Reading mutations in an antibody against 8-oxo-dGTP diphosphatase

The target is a bacterial 8-oxo-dGTP diphosphatase, an enzyme that breaks down an oxidised nucleotide before it can enter DNA.

Target sequence: MNIISVSAGIILNDRKEILLTERISTDKIFSGWEFPGGKLEKDENAEQALIRELKEELNVLVKVESYCLDAIHHYPNISVNLTAFYCRIVSGEPNLIVHNGLKWVKYNELLSYQLLPADIPIAKKIIEDFKNAKN

The site consists mostly of strands and loops, with a few helix residues, and mixes charged, polar and hydrophobic side chains. The binder is an antibody Fv, made of heavy-chain and light-chain variable domains.

Starting design: VH: EVQLVESGGGLVQPGRSLRLSCTASGFTVEDYFIDWVRQAPGKGLEWVAEIANIIRDGHTEYAESVKGRFTISRDDSKSIVYLQMNSLRTEDTALYYCTRAMPDPRSPDDHLGMDVWGKGTTVTVSS VL: DIQMTQSPSSVSASVGDRVTITCRASQSILIRLNWYQQKPGKAPKLLIYKARRLESGVPSRFSGSGSGTDFTLTISSLQPEDFASYFCQQDRSMPLTFGGGTKVEME

Computed backbone of the complex, before any changes:
């Protein structure tokens, strides 16, 4: 019953591309792409955590635009609840501080990347949202 | 209370074997990364081996100096991690610590710092 | 292998002093750096993980900074219980490696 609260940022640029960031395991056996963010600290809400984490991890200041979804993923003995927000960079350029790679991706190409399991539902929701906005 | 207790150290001759045990209490051992770290008298810390959590299927890694001679393993039903040490050398003489590392919440198949340490068990390899 | 170089190897200081310890990695470890304190005859204790994050129960006079290859542990006002050895350790890549240690001792 260990549920860890994490916030995730769907960072859009002016071309409506979405930032994916890459993690790689210490033993180099696994890597995966994610929507950047991090664990909530005590007395933070998810938006506060996201703003703090993106400054720490990418050296960017973001403005949170809207809520996307909560996605829960169950590993064998731990669960992660990702609260995802659409956001934009108001200052700075993304920098490799904690991540192994960075990529700006069109919404319809998100699922062609090997996403972390917890991030797959977020990618599907983004695709749905973009399709609905065109209708 | 979260604890790690090492046992099985002693005085042995070069070329002999010892098995160290690390008994875990207060947490589910398979959820964490468990490492052995050793410290020779008056020296710094040297990482020896790691057994990964259940998400990584207990993948093991070893320092080059012990690869092929030492084996880390885990018995989840007893909450014990073992270090089997074969072909011991005088340079293996050290205080051996068992440690625990938290999985990273963002990427649970990776870990953070070693947040729990045992008191260590002494291994002396001398003729 | 990623080599971790600590400096200084020892420092003499008085209660109340600001103490700074540095750790350099032979290649980028991003922020995958941990700091440990070890008092004589005791096991190491985690102080800081991810270069900057204070472990629970660690006093706020301890702080960490840096990214990439250069890292710093700072004790803002040394207390009597802070005389100890300090080790950095990277967990970016296997094998895990420690710095050589820094002994903080009473002047």
């Amino acid at each position: 019953m260990n549920i860890i609260s994490v916030s995730a940022g769907i960072i859009l640029n002016d071309r409506k591309e979405i930032l994916l960031t890459e993690r790689i395991s210490t033993d180099k056996i696994f890597s995966g792409w994610e929507f950047p963010g991090g664990k909530l600290e005590k007395d933070e809400n998810a938006e506060q955590a996201l703003i703090r984490e993106l400054k720490e991890e990418l050296n960017v200041l973001v403005k949170v635009e809207s809520y996307c979804l909560d996605a829960i993923h169950h590993y064998p003995n731990i669960s992660v609840n990702l609260t995802a927000f659409y956001c934009r960079i108001v200052s700075g350029e993304p920098n490799l501080i904690v991540h192994n790679g960075l990529k700006w991706v069109k919404y319809n190409e998100l699922l062609s990347y090997q996403l972390l399991p917890a991030d797959i539902p977020i990618a599907k929701k983004i695709i749905e949202d973009f399709k609905n906005a065109k209708n | 209370e979260v604890q790690l207790v090492e046992s099985g150290g002693g005085l042995v001759q070069p070329g002999r074997s010892l098995r160290l045990s690390c008994t875990a209490s207060g947490f589910t051992v398979e959820d964490y990364f468990i490492d052995w770290v050793r410290q020779a008298p008056g020296k710094g810390l040297e990482w020896v081996a790691e057994i990964a959590n259940i998400i990584r299927d207990g993948h093991t890694e070893y320092a080059e100096s012990v690869k092929g001679r030492f084996t880390i393993s885990r018995d989840d039903s007893k909450s014990i991690v073992y270090l089997q040490m074969n072909s011991l050398r005088t340079e293996d003489t050290a205080l051996y610590y068992c440690t625990r590392a938290m999985p990273d919440p963002r990427s649970p198949d990776d870990h953070l710092g070693m947040d729990v340490w045992g008191k260590g068990t002494t291994v002396t390899v001398s003729s | 292998d990623i080599q971790m170089t600590q400096s200084p190897s020892s420092v003499s200081a008085s209660v109340g002093d600001r103490v700074t310890i540095t750790c350099r990695a032979s290649q980028s470890i991003l922020i995958r750096l941990n700091w440990y304190q070890q008092k004589p005859g005791k096991a190491p204790k985690l102080l800081i993980y991810k270069a900057r994050r204070l472990e629970s129960g660690v006093p706020s006079r301890f702080s960490g900074s840096g990214s990439g290859t250069d890292f710093t542990l700072t004790i803002s006002s040394l207390q009597p219980e802070d005389f100890a050895s300090y080790f950095c350790q990277q967990d970016r890549s296997m094998p895990l490696t420690f710095g050589g240690g820094t002994k903080v001792e009473m002047e």

All structures and outcomes here are computed predictions, and none is an experimental measurement. Residues are numbered sequentially along each chain, without an antibody numbering scheme. Each trial mutates the running best, which at first is the starting design.

Trial 1. Light-chain Leu30Val shortens a CDR-L1 side chain that rests against target Val98 and His99. What is the expected outcome relative to the running best? Result: binding is likely to be greatly impaired. The variant has no reliable modelled pose, so its contacts are unknown. Leucine's length or shape may suit this loop better than valine's.

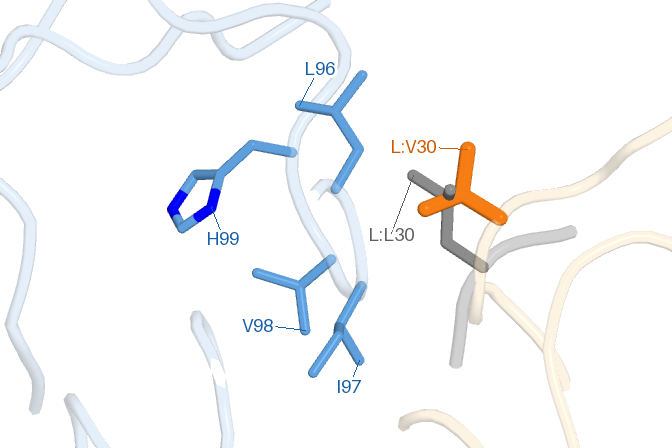
Light-chain Leu30Val, with the old side chain in gray, the new one in orange, and target Leu96, Ile97, Val98 and His99 in blue. In every panel, a dashed line is a polar contact in that particular model; the text follows the consensus of the predictions, so the two can differ.

Trial 2. Light-chain Ser93Ile replaces a CDR-L3 serine that hydrogen-bonds to target Lys28. Does the binder become less sticky? Result: yes, it is predicted to be less sticky. The complex cannot be modelled with confidence, but isoleucine has no hydroxyl, so loss of the hydrogen bond is a plausible cause.

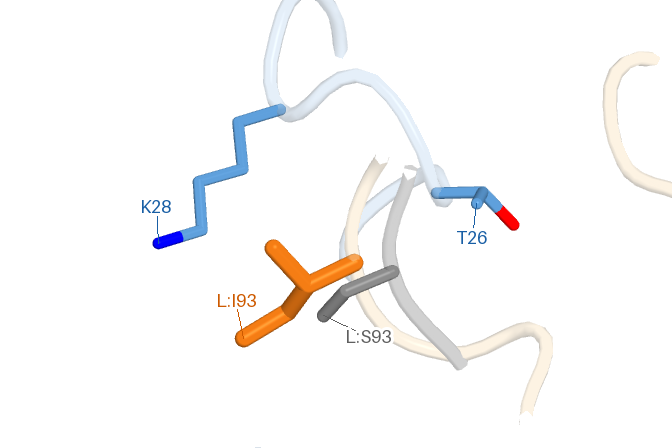
Light-chain Ser93Ile beside target Thr26 and Lys28.

Trial 3. Light-chain Arg53Tyr changes a CDR-L2 arginine that forms salt bridges with target Glu53 and Glu56, close to the like charge of target Arg52. Would the binder lose grip? Result: yes, its predicted grip loosens sharply. No dependable pose emerges. A neutral tyrosine cannot form salt bridges, which probably costs more than any relief from repulsion gains.

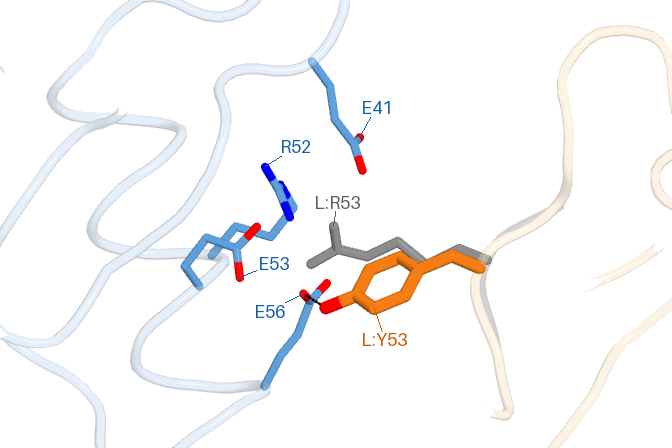
Light-chain Arg53Tyr with target Glu41, Arg52, Glu53 and Glu56.

Trial 4. Heavy-chain Asp110Gln alters a CDR-H3 aspartate that lies against target Ser25 and hydrogen-bonds to target Thr26, including its backbone. What happens to binding? Result: predicted binding decreases greatly. The new contacts are too uncertain to describe. Glutamine is longer and uncharged, and may be unable to reproduce aspartate's close fit to this loop.

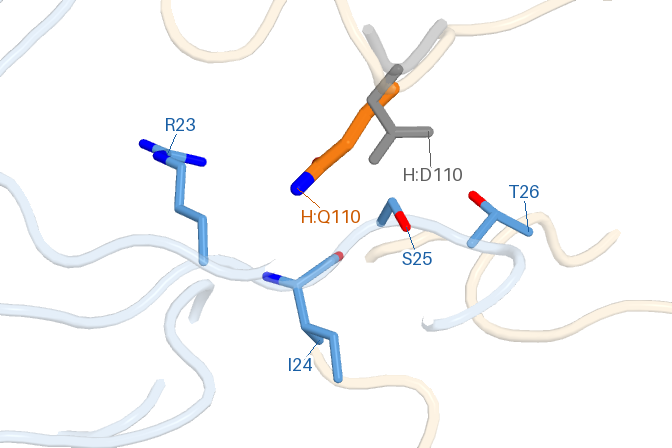
Heavy-chain Asp110Gln with target Arg23, Ile24, Ser25 and Thr26.

Trial 5. Heavy-chain Ile54Val trims a CDR-H2 residue that only grazes target Pro76 and Asn77. How would you characterise the outcome? Result: predicted binding is essentially unchanged. Valine still brushes Pro76, suggesting that the missing methyl group contributes little. The starting design remains the running best.

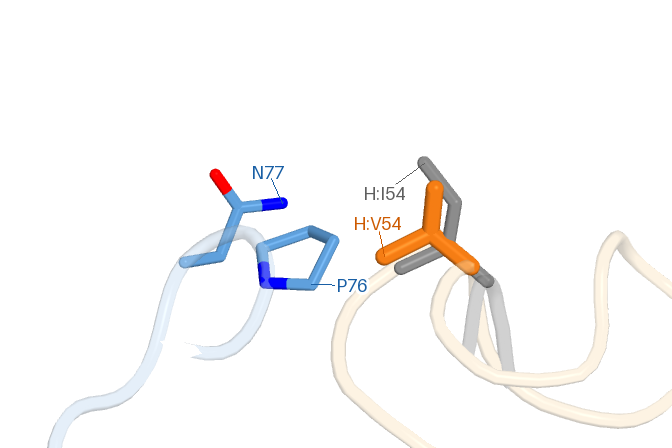
Heavy-chain Ile54Val near target Pro76 and Asn77.

Trial 6. Light-chain Ser93Lys puts a long, positive side chain in place of the serine that hydrogen-bonds to target Lys28. What is expected relative to the running best? Result: binding is likely to be severely impaired. There is no trustworthy pose to inspect. Like isoleucine, lysine removes the hydroxyl, and repulsion from Lys28 could explain the larger penalty.

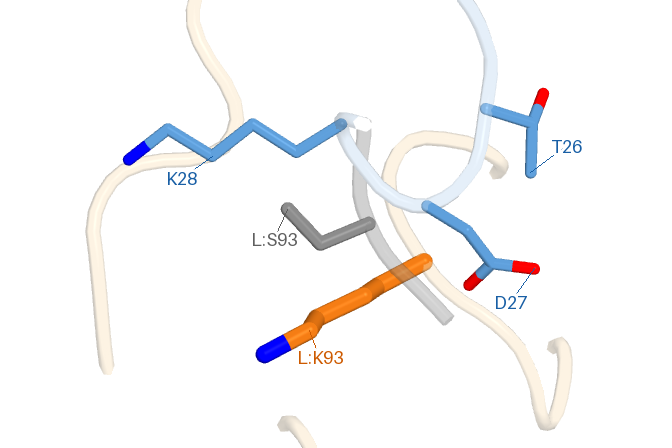
Light-chain Ser93Lys with target Thr26, Asp27 and Lys28.

Trial 7. Heavy-chain Pro108Phe replaces a CDR-H3 proline that sits against target Tyr75. Does the binder become less sticky? Result: no, it is predicted to become stickier. Phenylalanine keeps the Tyr75 contact and also reaches target Ile78 and Val80, probably covering this hydrophobic patch more fully. Elsewhere, heavy-chain Asp104 gains a salt bridge with target Arg23, and the backbone of light-chain Arg92 gains a hydrogen bond to target Lys28. The mutation is carried forward.

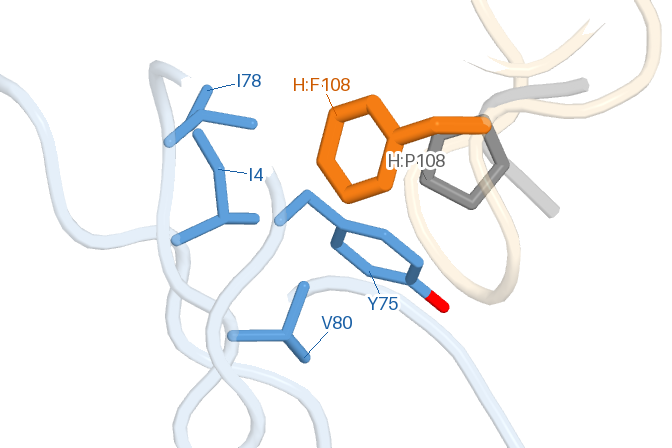
Heavy-chain Pro108Phe with target Ile4, Tyr75, Ile78 and Val80.

Trial 8. Light-chain Ser93Thr adds a methyl group to the serine that hydrogen-bonds to target Lys28. Would this variant lose grip? Result: no, its computed grip stays about the same. Threonine keeps the hydrogen bond and also leans on Lys28. Heavy-chain Glu61 gains contact with target Asp27, and light-chain Ile31 forms a backbone-to-backbone hydrogen bond with target Ile97, without evident benefit. Taken with the isoleucine and lysine results, this suggests that a small side chain bearing a hydroxyl is what counts. The running best keeps serine.

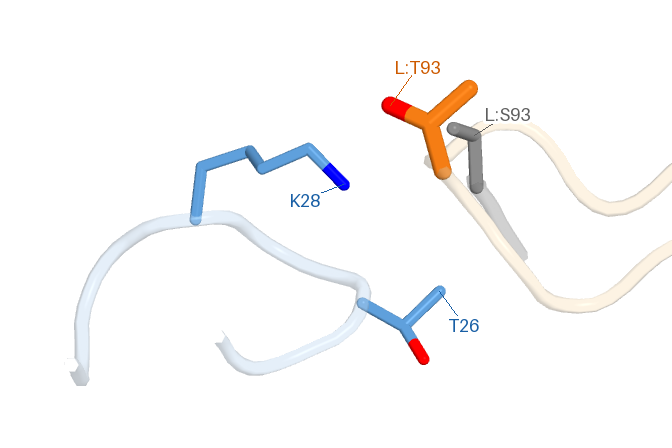
Light-chain Ser93Thr beside target Thr26 and Lys28.

Trial 9. Light-chain Leu30Val is now made in the design carrying heavy-chain Phe108, where the leucine contacts target Val98. What happens to binding in this setting? Result: predicted binding decreases. Valine touches both target Ile97 and Val98, so the contacts do not explain the loss. Leucine is preferred in both backgrounds, perhaps because valine, which branches next to the backbone, fits CDR-L1 less well.

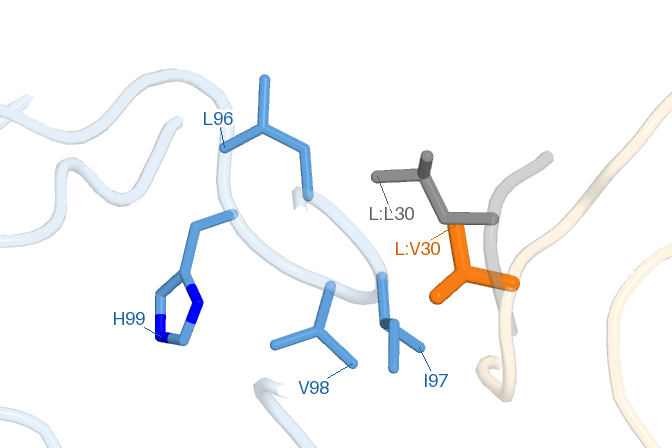
Light-chain Leu30Val with target Leu96, Ile97, Val98 and His99.

Trial 10. Heavy-chain His59Arg replaces a CDR-H2 histidine resting on target Ile29. How would you characterise the effect? Result: modelled binding is about the same. Arginine keeps the Ile29 contact and adds a salt bridge with target Asp27. The cost of ordering a flexible side chain and stripping water from the charges may cancel that gain. Histidine stays.

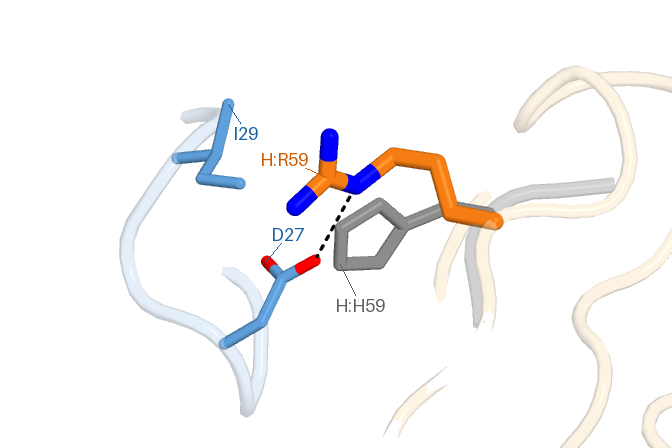
Heavy-chain His59Arg with target Asp27 and Ile29.

Trial 11. Heavy-chain Asp109Leu changes a CDR-H3 aspartate that makes only glancing contact with target Ser25 and Phe30. What outcome do you expect relative to the running best? Result: binding is likely improved. Leucine settles against target Arg23, Ser25, Phe30 and Ser31. Heavy-chain His59 and Glu61 also gain contact with target Asp27, as does heavy-chain Arg106 with target Arg23. A nonpolar side chain is probably easier than a carboxylate to bury beside the Phe30 ring and the hydrocarbon stretch of Arg23. The running best now carries both Phe108 and Leu109.

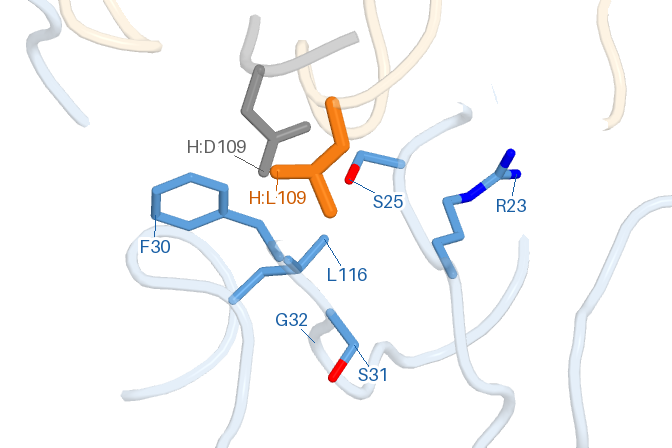
Heavy-chain Asp109Leu with target Arg23, Ser25, Phe30, Ser31, Gly32 and Leu116.

Trial 12. Heavy-chain Phe108Pro restores the original proline where phenylalanine contacts target Tyr75, Ile78 and Val80. With Leu109 present, would the binder lose grip? Result: yes, its predicted grip loosens greatly. Proline reaches only Tyr75. Heavy-chain Ser107 also loses contact with target Leu116, and light-chain Arg53 trades a salt bridge with target Glu41 for one with target Glu53. The reversal supports the idea that covering the hydrophobic patch matters even with Leu109 in place, and Phe108 is retained.

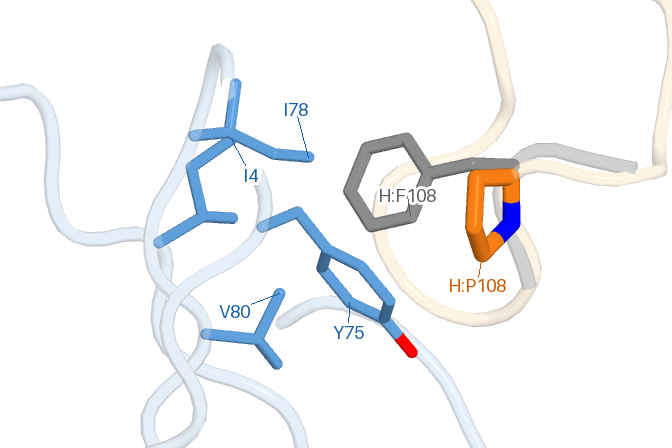
Heavy-chain Phe108Pro with target Ile4, Tyr75, Ile78 and Val80.

Trial 13. Heavy-chain Asp31Leu replaces a CDR-H1 aspartate that touches target Asn77 and hydrogen-bonds to it. What happens to binding? Result: computed binding decreases. Leucine lies against target Asn77 and Ile78, and heavy-chain Thr28 gains contact with Asn77, but the hydrogen bond is gone. In CDR-H3, Arg106 and Ser107 lose their packing against target Arg23, as does Leu109 against target Ser25. The same substitution that helps at position 109 probably fails here because this aspartate has a polar partner.

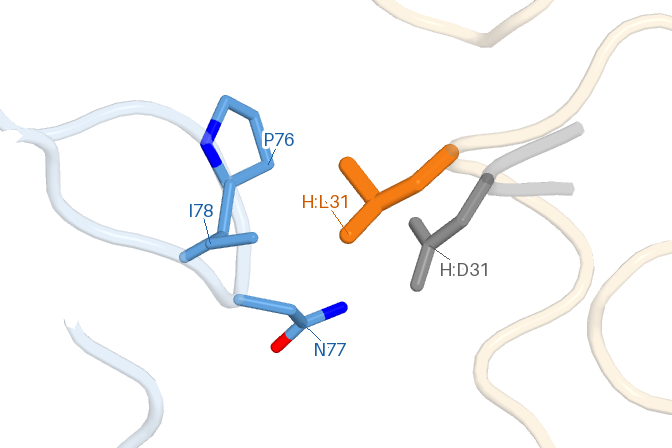
Heavy-chain Asp31Leu with target Pro76, Asn77 and Ile78.

Trial 14. Heavy-chain Ile55Met changes a CDR-H2 isoleucine that presses against target Tyr75. How would you characterise the outcome? Result: predicted binding is impaired. Methionine touches both target Tyr75 and Pro76, so the contacts alone offer no explanation. The stiffer, branched isoleucine may cost less to hold in place, and it is kept.

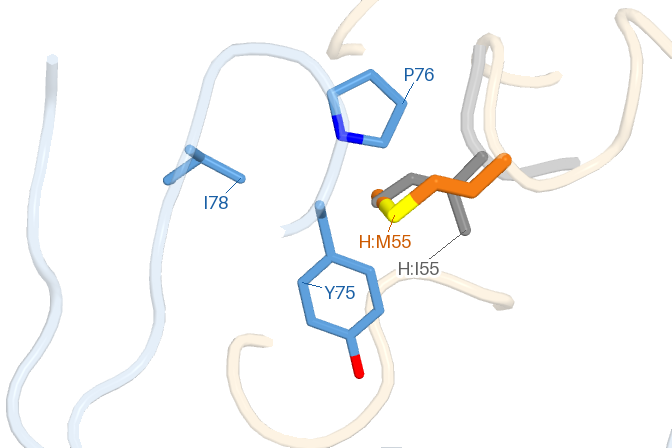
Heavy-chain Ile55Met with target Tyr75, Pro76 and Ile78.

The overall best design carries heavy-chain Pro108Phe/Asp109Leu and an unchanged light chain. It is predicted to bind far better than the starting design, with moderate confidence in the modelled interface.

Final design: VH: EVQLVESGGGLVQPGRSLRLSCTASGFTVEDYFIDWVRQAPGKGLEWVAEIANIIRDGHTEYAESVKGRFTISRDDSKSIVYLQMNSLRTEDTALYYCTRAMPDPRSFLDHLGMDVWGKGTTVTVSS VL: DIQMTQSPSSVSASVGDRVTITCRASQSILIRLNWYQQKPGKAPKLLIYKARRLESGVPSRFSGSGSGTDFTLTISSLQPEDFASYFCQQDRSMPLTFGGGTKVEME

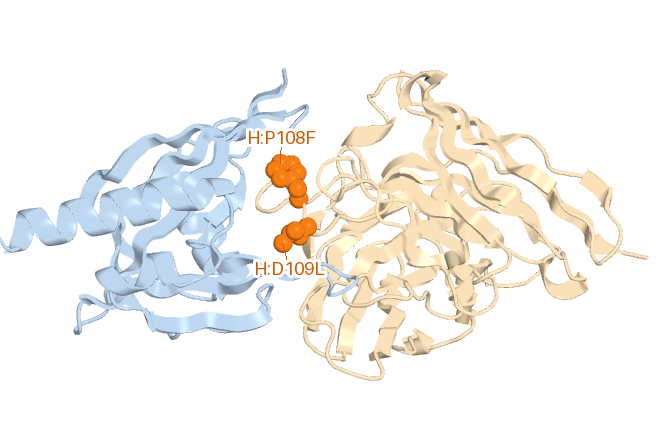
The final complex, with the target in pale blue, the binder in pale orange, and the side chains of heavy-chain Pro108Phe/Asp109Leu as orange spheres.

What does this target want from a binder? The predictions favor hydrophobic side chains in CDR-H3: an aromatic ring at heavy-chain 108 to cover target Tyr75, Ile78 and Val80, and leucine at 109 against target Arg23 and Phe30. Nearby, heavy-chain Asp104 pairs with target Arg23, and heavy-chain Arg106 with target Glu34 and Asp119, although no trial tests either position.

Around that core, the predictions favor keeping polar partners: heavy-chain Asp31 for target Asn77, light-chain Arg53 for the glutamates around target Glu56, and serine or threonine at light-chain 93 for target Lys28. Aspartate is also preferred to glutamine at heavy-chain 110 in the starting design, though its contacts are not evident in the final model. Shape appears to matter at light-chain Leu30 and heavy-chain Ile55, whereas heavy-chain 54 tolerates valine and 59 tolerates arginine. The changes to avoid, by these predictions, are returning heavy-chain 108 to proline, removing those polar partnerships, placing a lysine beside target Lys28, and swapping a well-seated hydrophobic residue merely because its replacement touches more of the target.